Researcher: The target is 50S ribosomal protein L17 from Saganbacteria, possibly a single domain of it: MRHKRKLKKLGRPTDQRLALLRDGVLALIKYGKIKTTVTRAKEIRKMAEKLLTLGKKGTVASRREAYKKLGDRDSVGKLFEIASRFAERNGGFTRQTKIGVRRGDAVAIASIEFVD

The starting binder is a nanobody: EVQLVESGGGLVQPGGSLRLSCAASGVIDGITYMGWFRQAPGKGREFVATHGLWFSKGRTNYADSVKGRFTISRDNAGNSVYLQMNSLRAEDTAVYYCLFNVQLGERSDSATRYWGQGTQVTVSS

The predicted pose of the binder on its target:
């Protein structure tokens, strides 16, 4: 019962999904471009666009909010550096490109990158 | 109320150098990042370089087209930003605008981006 309740109470699939999305955004910040499934790319891009809006604003409060979501101080610093490139732009900071399908299961693959 | 004044533009031959300066009128508190953008005739304003303060630990970022040729810097008081432009090319011809992003008070969750009026850079034989 305790083992069974622990599994149910933790909501493992939802927690794992959120952690994977955060990790995808962290990778995007670190490398500038990532490849993933089209479905995951949409979610990563949605989160990244929100974070870049915080970075473009560039306030103490927006940094605090970005840190809550990323959990890593160096990544927040890099995010804010990247976001400053977009001071003239209102949204549309990332581009998603469908690049093919994965051979084993034919899942659609996309790349996400920062726009110039 | 805040005015940014660019200077240092002009006519220069290809391969030449210019140093742009941007100074704020009076003392500005709460600058979080600074930058330079440019606009060629008939085009939108494009990113050139930025210099972060607090949150990005003084990190700089450059457009690919200017890396290795341009260097952004600032004074210690943080009220001025500079752009050293070396190995200038005809494609660098544009009006150059400085940018200050300023947080409005420590307790405010808002910021204002101030733009200068621009300084013309012309690279021509």
């Amino acid at each position: 019962m305790r083992h069974k309740r622990k599994l149910k109470k933790l909501g493992r699939p939802t927690d794992q999904r959120l952690a994977l999305l955060r990790d995808g955004v962290l990778a995007l910040i670190k490398y500038g471009k990532i490849k993933t499934t089209v479905t995951r790319a949409k979610e990563i891009r949605k989160m990244a666009e929100k974070l870049l809006t915080l970075g473009k604003k560039g306030t103490v409060a927006s940094r605090r909010e970005a840190y809550k979501k990323l959990g890593d101080r160096d990544s927040v610093g890099k995010l804010f550096e990247i976001a400053s490139r977009f001071a003239e732009r209102n949204g549309g900071f990332t581009r998603q490109t469908k690049i093919g399908v994965r051979r084993g299961d034919a899942v659609a693959i996309a790349s996400i990158e920062f726009v110039d | 109320e805040v005015q940014l004044v660019e200077s240092g533009g002009g006519l220069v031959q290809p391969g030449g150098s210019l140093r742009l300066s941007c100074a704020a009128s009076g003392v500005i508190d709460g600058i979080t990042y600074m930058g330079w953008f440019r606009q060629a005739p008939g085009k939108g304003r494009e990113f050139v370089a930025t210099h972060g303060l607090w949150f990005s630990k003084g990190r700089t970022n450059y457009a690919d087209s200017v890396k290795g040729r341009f260097t952004i810097s600032r004074d210690n008081a943080g009220n001025s930003v500079y752009l050293q432009m070396n190995s200038l090319r005809a494609e660098d011809t544009a009006v150059y605008y400085c940018l200050f992003n300023v947080q409005l008070g420590e307790r405010s969750d808002s910021a204002t981006r101030y733009w200068g009026q621009g300084t013309q850079v012309t690279v021509s034989s």

Where does it sit?

Modeller: On a mostly helical surface spanning the target's Gly55 to Arg63 and Asp74 to Glu88. Every structure and outcome here is computed, not measured. Numbering is sequential along each chain, rather than by an antibody scheme.

The binder's Thr32 and Tyr33 in CDR1, and Asn101, Gln103, Asp109 and Arg113 in CDR3, hydrogen bond along the target's Lys56 to Val60. CDR2 and the framework cover the second stretch, including target Glu81, Ser84 and Arg85. Each variant is compared with the template, meaning the best design so far.

Researcher: What happens with Phe55Val/Ser56Arg/Leu99Phe?

Modeller: It is expected to be a much weaker binder, with no reliable pose. In CDR2, Phe55 lies against target Thr59, Val60, Arg63 and Phe80, a patch valine is probably too small to cover. The other replacements add bulk where the binder only grazes the target, so any of the three could contribute.

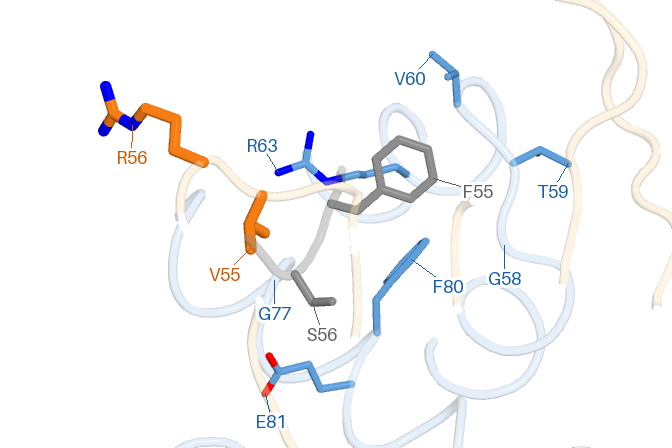
Phe55Val and Ser56Arg near target Val60, Arg63, Gly77 and Phe80, with old side chains gray, new ones orange and target residues blue. Each close-up shows one of several predicted models, with close polar atoms joined by dashes; the text follows the consensus of the predictions, so the two can differ.

Researcher: And Gly52Gln/Ser108Pro/Thr112Lys?

Modeller: That ranks higher and becomes the template. None of the old residues has a steady contact. Gln52 in CDR2 now hydrogen bonds to target Ser84 and the backbone of Phe80. In CDR3, Pro108 rests on target Ala61, Ser62 and Glu65 and bonds through its backbone to Thr59, while Lys112 makes no lasting contact. The added contacts may outweigh the salt bridge that binder Asp109 loses with target Lys57, but no single replacement can be credited.

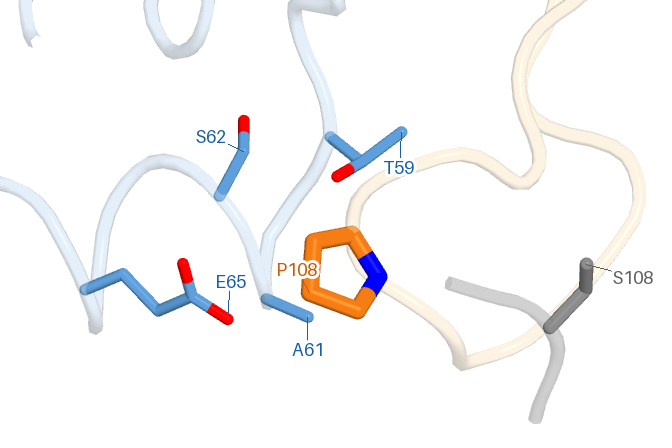
Ser108Pro beside target Thr59, Ala61, Ser62 and Glu65, with the old binder overlaid on the new pose.

Researcher: What about Arg113Lys alone?

Modeller: The predicted effect is negative. Lysine keeps arginine's hydrogen bond to the target's Lys56 backbone and no longer crowds that residue's positive charge, but it stops packing against it. Binder Thr32 and Tyr33 also lose their bonds to the target backbone, which may be the larger cost.

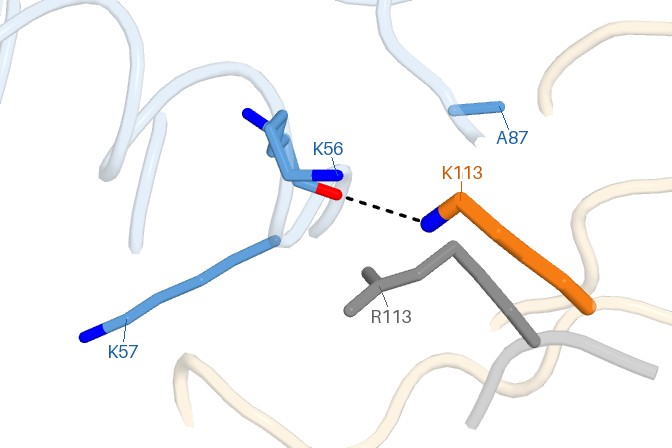
Arg113Lys with target Lys56, Lys57 and Ala87.

Researcher: Suppose it comes as part of Leu104Asp/Ala111Ser/Arg113Lys.

Modeller: The ranking is essentially unchanged, so the template stays. Where Ala111 only brushes the target, serine packs on Lys57 and hydrogen bonds to its backbone. Binder Lys113 keeps both its bond and its packing with target Lys56, and position 104 has no steady contact either way. Binder Pro108 loses its packing, possibly offsetting the new bond.

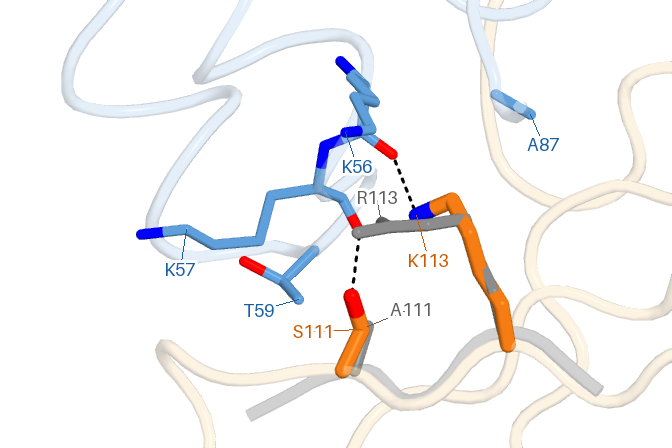
Arg113Lys and Ala111Ser near target Lys56, Lys57, Thr59 and Ala87.

Researcher: How does Thr50Ile in CDR2 fare?

Modeller: It ranks about level and is not kept. Isoleucine still packs on target Ser84 but lacks the hydroxyl for threonine's hydrogen bond. The binder's Asn61 and Tyr62 also lose their bonds to target Arg85. These particular bonds appear dispensable, or better packing makes up for them.

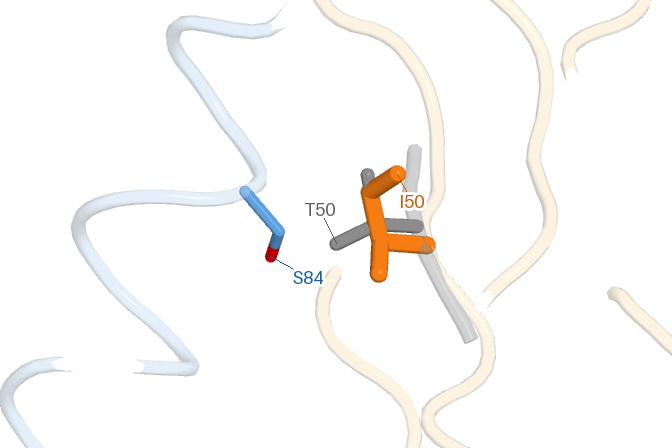
Thr50Ile against target Ser84.

Researcher: What does Tyr33Val/Arg107Gln/Arg113Met do?

Modeller: It brings a large predicted loss, and the complex cannot be placed with confidence. The binder's Tyr33 and Arg113 both hydrogen bond to the backbone of target Lys56, and neither valine nor methionine has a side chain that can do so. That seems a likelier cause than the change at Arg107, which hardly reaches the target.

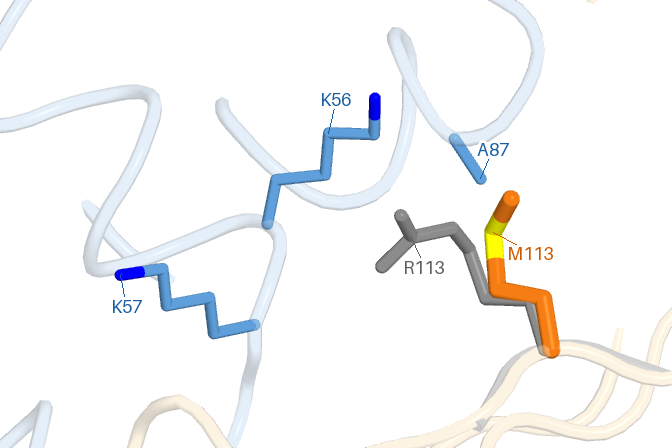
Arg113Met near target Lys56, Lys57 and Ala87, overlaid on the earlier design's pose.

Researcher: And Phe55Ala/Leu99Arg/Asp109Gln?

Modeller: This is expected to hurt badly, again leaving no dependable pose. Alanine gives up the ring that covers target Gly58, Thr59, Val60, Arg63 and Phe80. Arginine puts a long, charged side chain where Leu99 skims target Ala87, and glutamine removes a negative charge beside target Lys57. Their shares cannot be separated.

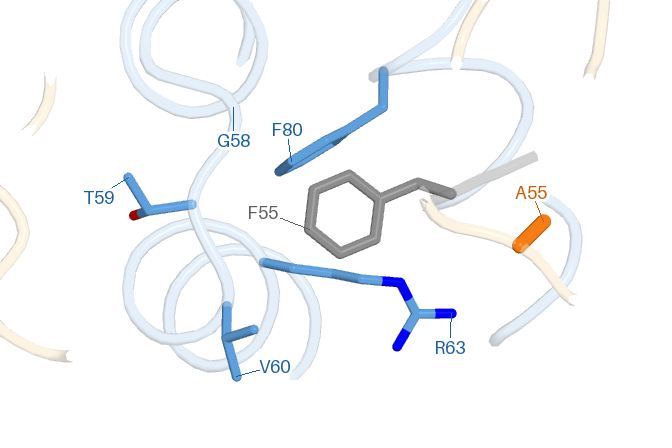
Phe55Ala near target Gly58, Thr59, Val60, Arg63 and Phe80, overlaid on the earlier design's pose.

Researcher: What about Thr32Ala in CDR1?

Modeller: It ranks far lower. Alanine still touches target Gly58 but cannot make threonine's hydrogen bond to its backbone. The binder's Phe37, Phe55 and Pro108 each lose a packing contact too. Since this is a lone replacement, I infer that the small hydroxyl helps seat the wider interface.

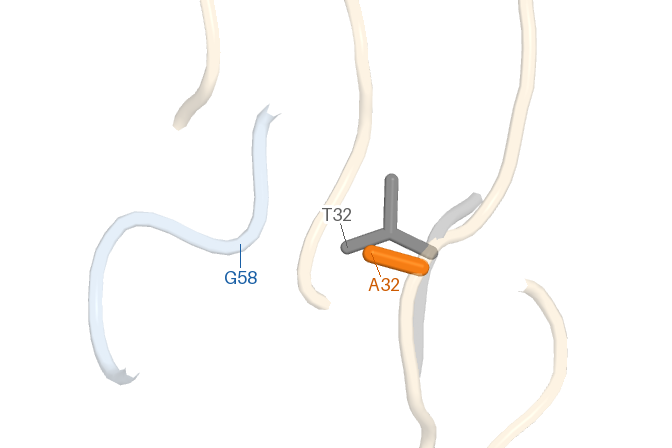
Thr32Ala beside target Gly58.

Researcher: And Asn101Asp in CDR3?

Modeller: The predicted effect is strongly negative, with no trustworthy pose. Asn101 hydrogen bonds to the backbone of target Lys57. Aspartate has nearly the same shape, but it cannot donate a hydrogen bond, and its charge would repel a backbone carbonyl. The position probably needs a neutral donor, even with lysines nearby.

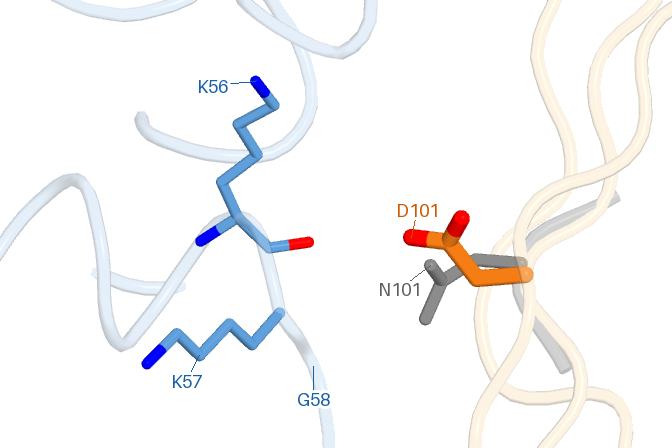
Asn101Asp near target Lys56, Lys57 and Gly58, overlaid on the earlier design's pose.

Researcher: What comes of Gly105Arg, in the same loop?

Modeller: A predicted gain, and it joins the template. Neither residue has a steady contact with the target. Binder Gln52 and Ser56 pick up packing on target Glu81 and Gly77 respectively, while Pro108 loses several contacts. Replacing glycine might restrict the loop's motion, but the contacts do not really explain the result.

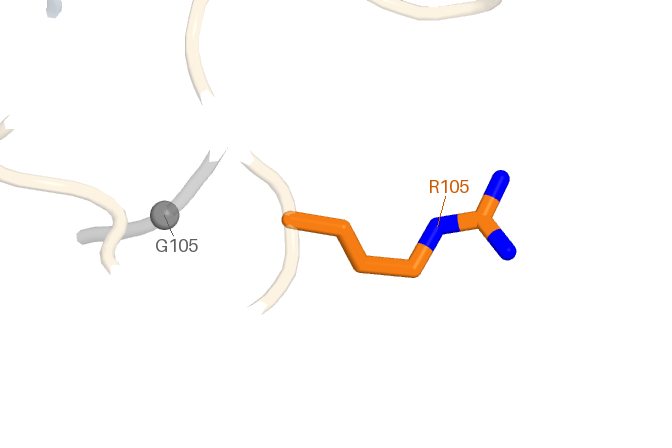
Gly105Arg, with no target residue close enough to be drawn.

Researcher: How about Trp54Tyr/Asn101Val/Arg113Lys?

Modeller: That variant ranks much lower. In CDR2, the smaller tyrosine scarcely reaches target Val60, on which tryptophan packs. Valine cannot reproduce Asn101's bond to the target's Lys57 backbone, and Lys113 bonds to the backbone of target Ala87 in place of Lys56. Binder Gln52 also loses its bond to target Ser84. The loosened hold on Lys56 and Lys57 is a plausible cause.

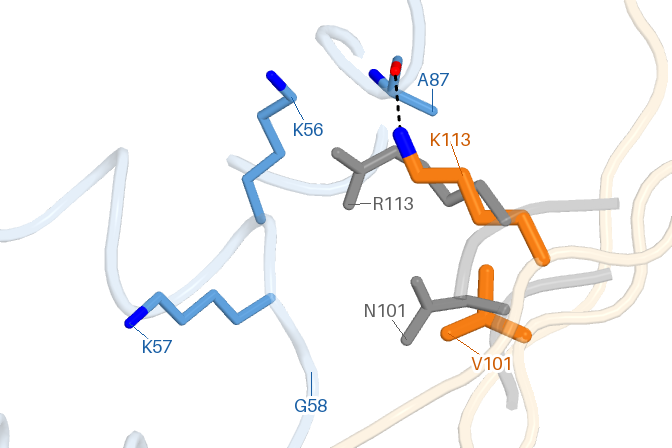
Arg113Lys and Asn101Val near target Lys56, Lys57, Gly58 and Ala87.

Researcher: And Ser56Asp/Leu99Glu/Asn101Tyr?

Modeller: The predicted loss is large, and no convincing pose emerges. Binder Ser56 hydrogen bonds to the backbone of target Gly77, a role aspartate may not fill. Glutamate puts a charge near the nonpolar target Ala87, and tyrosine is probably too long to make Asn101's backbone bond.

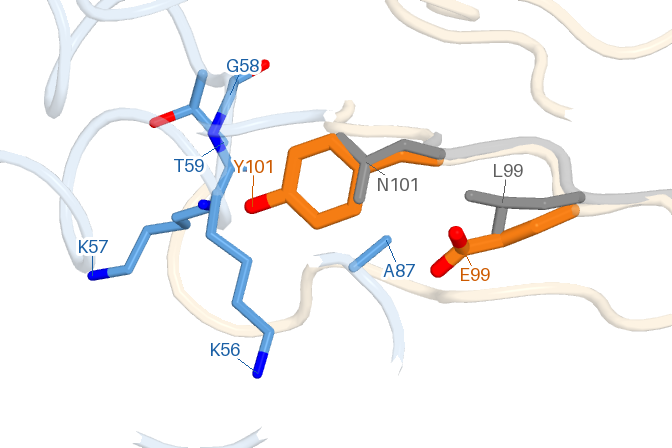
Asn101Tyr and Leu99Glu near target Lys57, Gly58 and Ala87, overlaid on the earlier design's pose.

Researcher: What about Gly30Asp/Ala111Ser/Arg113Lys?

Modeller: It is expected to be a stronger binder, and all three are carried forward. Ser111 adds a hydrogen bond to the target's Lys57 backbone, where alanine only packs. Lys113 keeps arginine's contacts with target Lys56 and Ala87 without the close approach of like charges. Position 30 in CDR1 has no steady contact before or after. The same serine and lysine come out level alongside Leu104Asp, so Asp30 or the template's Arg105 may also matter.

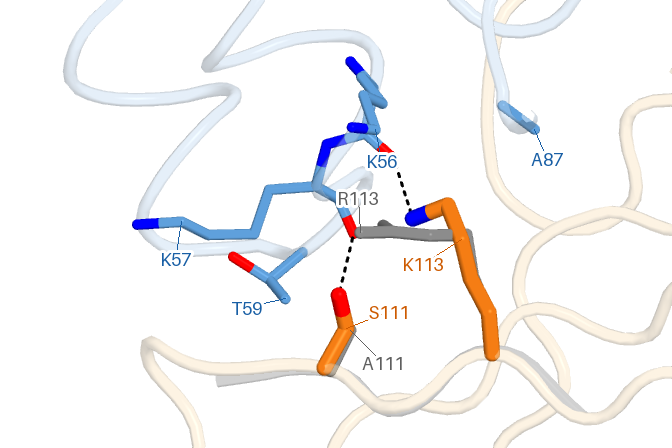
Arg113Lys and Ala111Ser with target Lys56, Lys57, Thr59 and Ala87.

Researcher: How does Asp29Gly/Thr32Ala/Leu104Asp compare?

Modeller: It ranks far below the template. Binder positions 29 and 104 make no lasting contact in either form. Ala32 loses the hydrogen bond to target Gly58 and now hardly touches it. Thr32Ala alone also gives a large predicted loss, making it the likeliest cause.

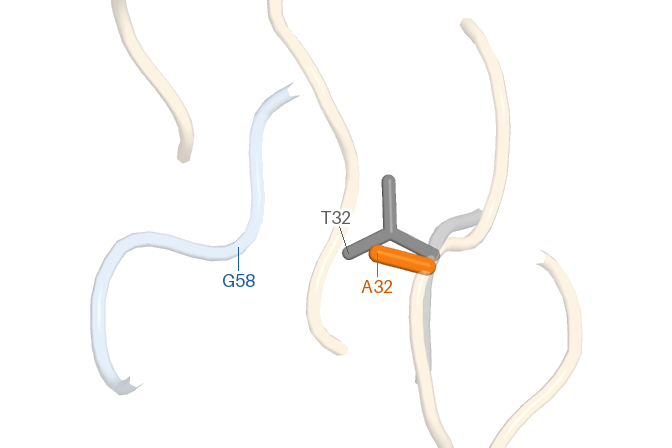
Thr32Ala next to target Gly58.

Researcher: And Tyr33Asp/Phe55Tyr/Asp109Tyr?

Modeller: Expect a much weaker binder, with no well-defined pose. Aspartate removes the ring that packs on target Lys56 and Ser84, along with the hydroxyl that bonds to the Lys56 backbone. Tyr55 adds a polar group to a closely packed site, and Tyr109 adds bulk where aspartate only skims the target. This does not show whether Phe55Tyr alone is tolerated.

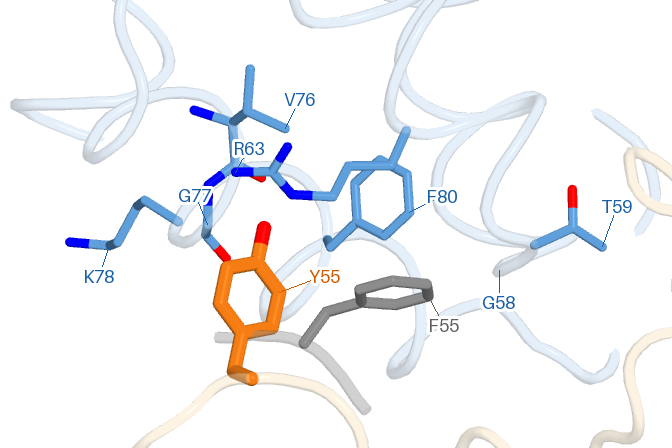
Phe55Tyr near target Gly58, Arg63, Val76 and Phe80, overlaid on the earlier design's pose.

Researcher: What happens with Asn101Leu/Ser111Asp/Lys113Tyr?

Modeller: These are expected to hurt severely, and the pose becomes uncertain. All three original CDR3 residues hydrogen bond to the target backbone at Lys56 or Lys57. The side chains of leucine and aspartate cannot donate such bonds, and tyrosine probably holds its donor in the wrong place.

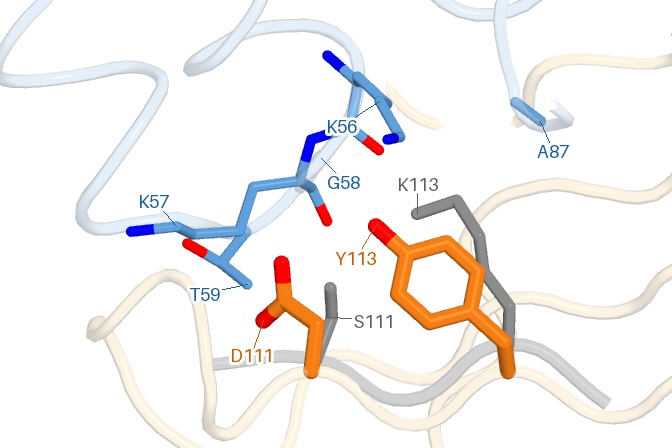
Lys113Tyr and Ser111Asp near target Lys56, Lys57 and Ala87, overlaid on the earlier design's pose.

Researcher: And Lys57Asn/Asn101Asp/Gln103Ile?

Modeller: Another large predicted loss, without a credible pose. The binder's own Lys57, in CDR2, only grazes target Asp74. Isoleucine lacks the amide with which Gln103 bonds to the target's Val60 backbone. Asn101Asp is strongly unfavorable by itself, so the cost of the other two stays unknown.

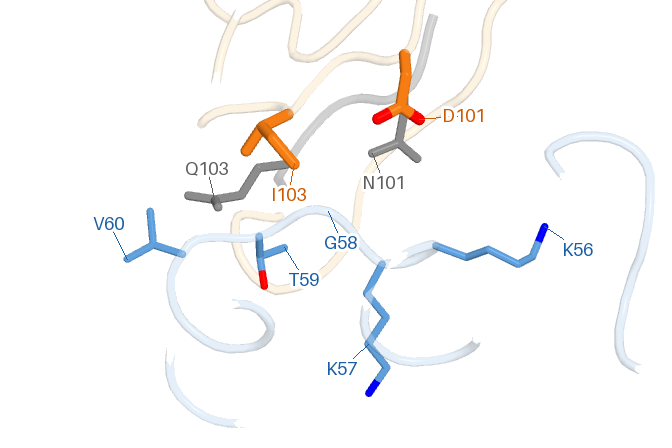
Gln103Ile and Asn101Asp near target Lys57, Gly58, Thr59 and Val60.

Researcher: What about Lys57Asp/Ser111Tyr/Lys113Leu?

Modeller: It ranks much lower. Tyr111 still packs on target Lys57 and Leu113 on target Ala87, but both backbone hydrogen bonds disappear, as does the one from binder Thr32 to target Gly58. Binder Asp57 loses lysine's faint contact with target Asp74. Packing alone seems a poor substitute for those bonds.

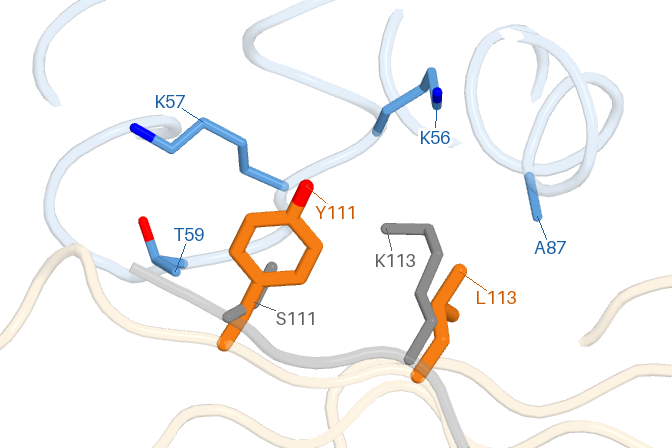
Ser111Tyr and Lys113Leu near target Lys56, Lys57, Thr59 and Ala87.

Researcher: Which design is best overall?

Modeller: The one carrying Gly30Asp/Gly52Gln/Gly105Arg/Ser108Pro/Ala111Ser/Thr112Lys/Arg113Lys. It ranks far above the start and has a confidently predicted interface. Its sequence is: EVQLVESGGGLVQPGGSLRLSCAASGVIDDITYMGWFRQAPGKGREFVATHQLWFSKGRTNYADSVKGRFTISRDNAGNSVYLQMNSLRAEDTAVYYCLFNVQLRERPDSSKKYWGQGTQVTVSS

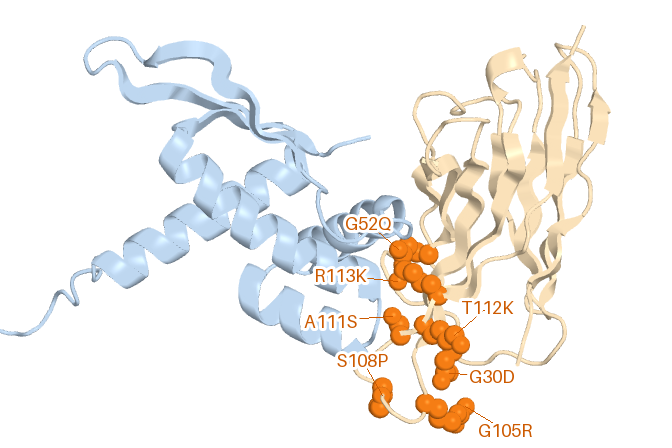
The final complex, with the target pale blue, the binder pale orange and side chains that differ from the start as orange spheres.

Researcher: So what does this target want from a binder?

Modeller: The predictions favor hydrogen bond donors that reach its backbone from Lys56 to Val60. Single replacements give the clearest support for the binder's Thr32 hydroxyl and Asn101 amide. Tyr33, Gln103, Ser111 and Lys113 complete that network, though lysine ranks below arginine at 113 when introduced alone.

They also favor keeping aromatic binder residues: Phe55 over the patch around target Val60 and Phe80, Trp54 on Val60, and framework Phe37, Phe47 and Trp115 along Arg85 to Glu88. Binder Gln52 and Ser56 add bonds to the target's second helical stretch, and Arg59 pairs with target Glu81, although these roles are not tested singly. Binder position 50 accepts threonine or isoleucine, and arginine is preferred to glycine at 105 for unclear reasons.

What they disfavor is shrinking Tyr33 or Phe55, at least in the combinations seen, and trading the backbone-bonding residues for nonpolar, bulky or acidic ones. The target's Lys56 and Lys57 may look like partners for acids, but the predictions favor donors that meet their backbone.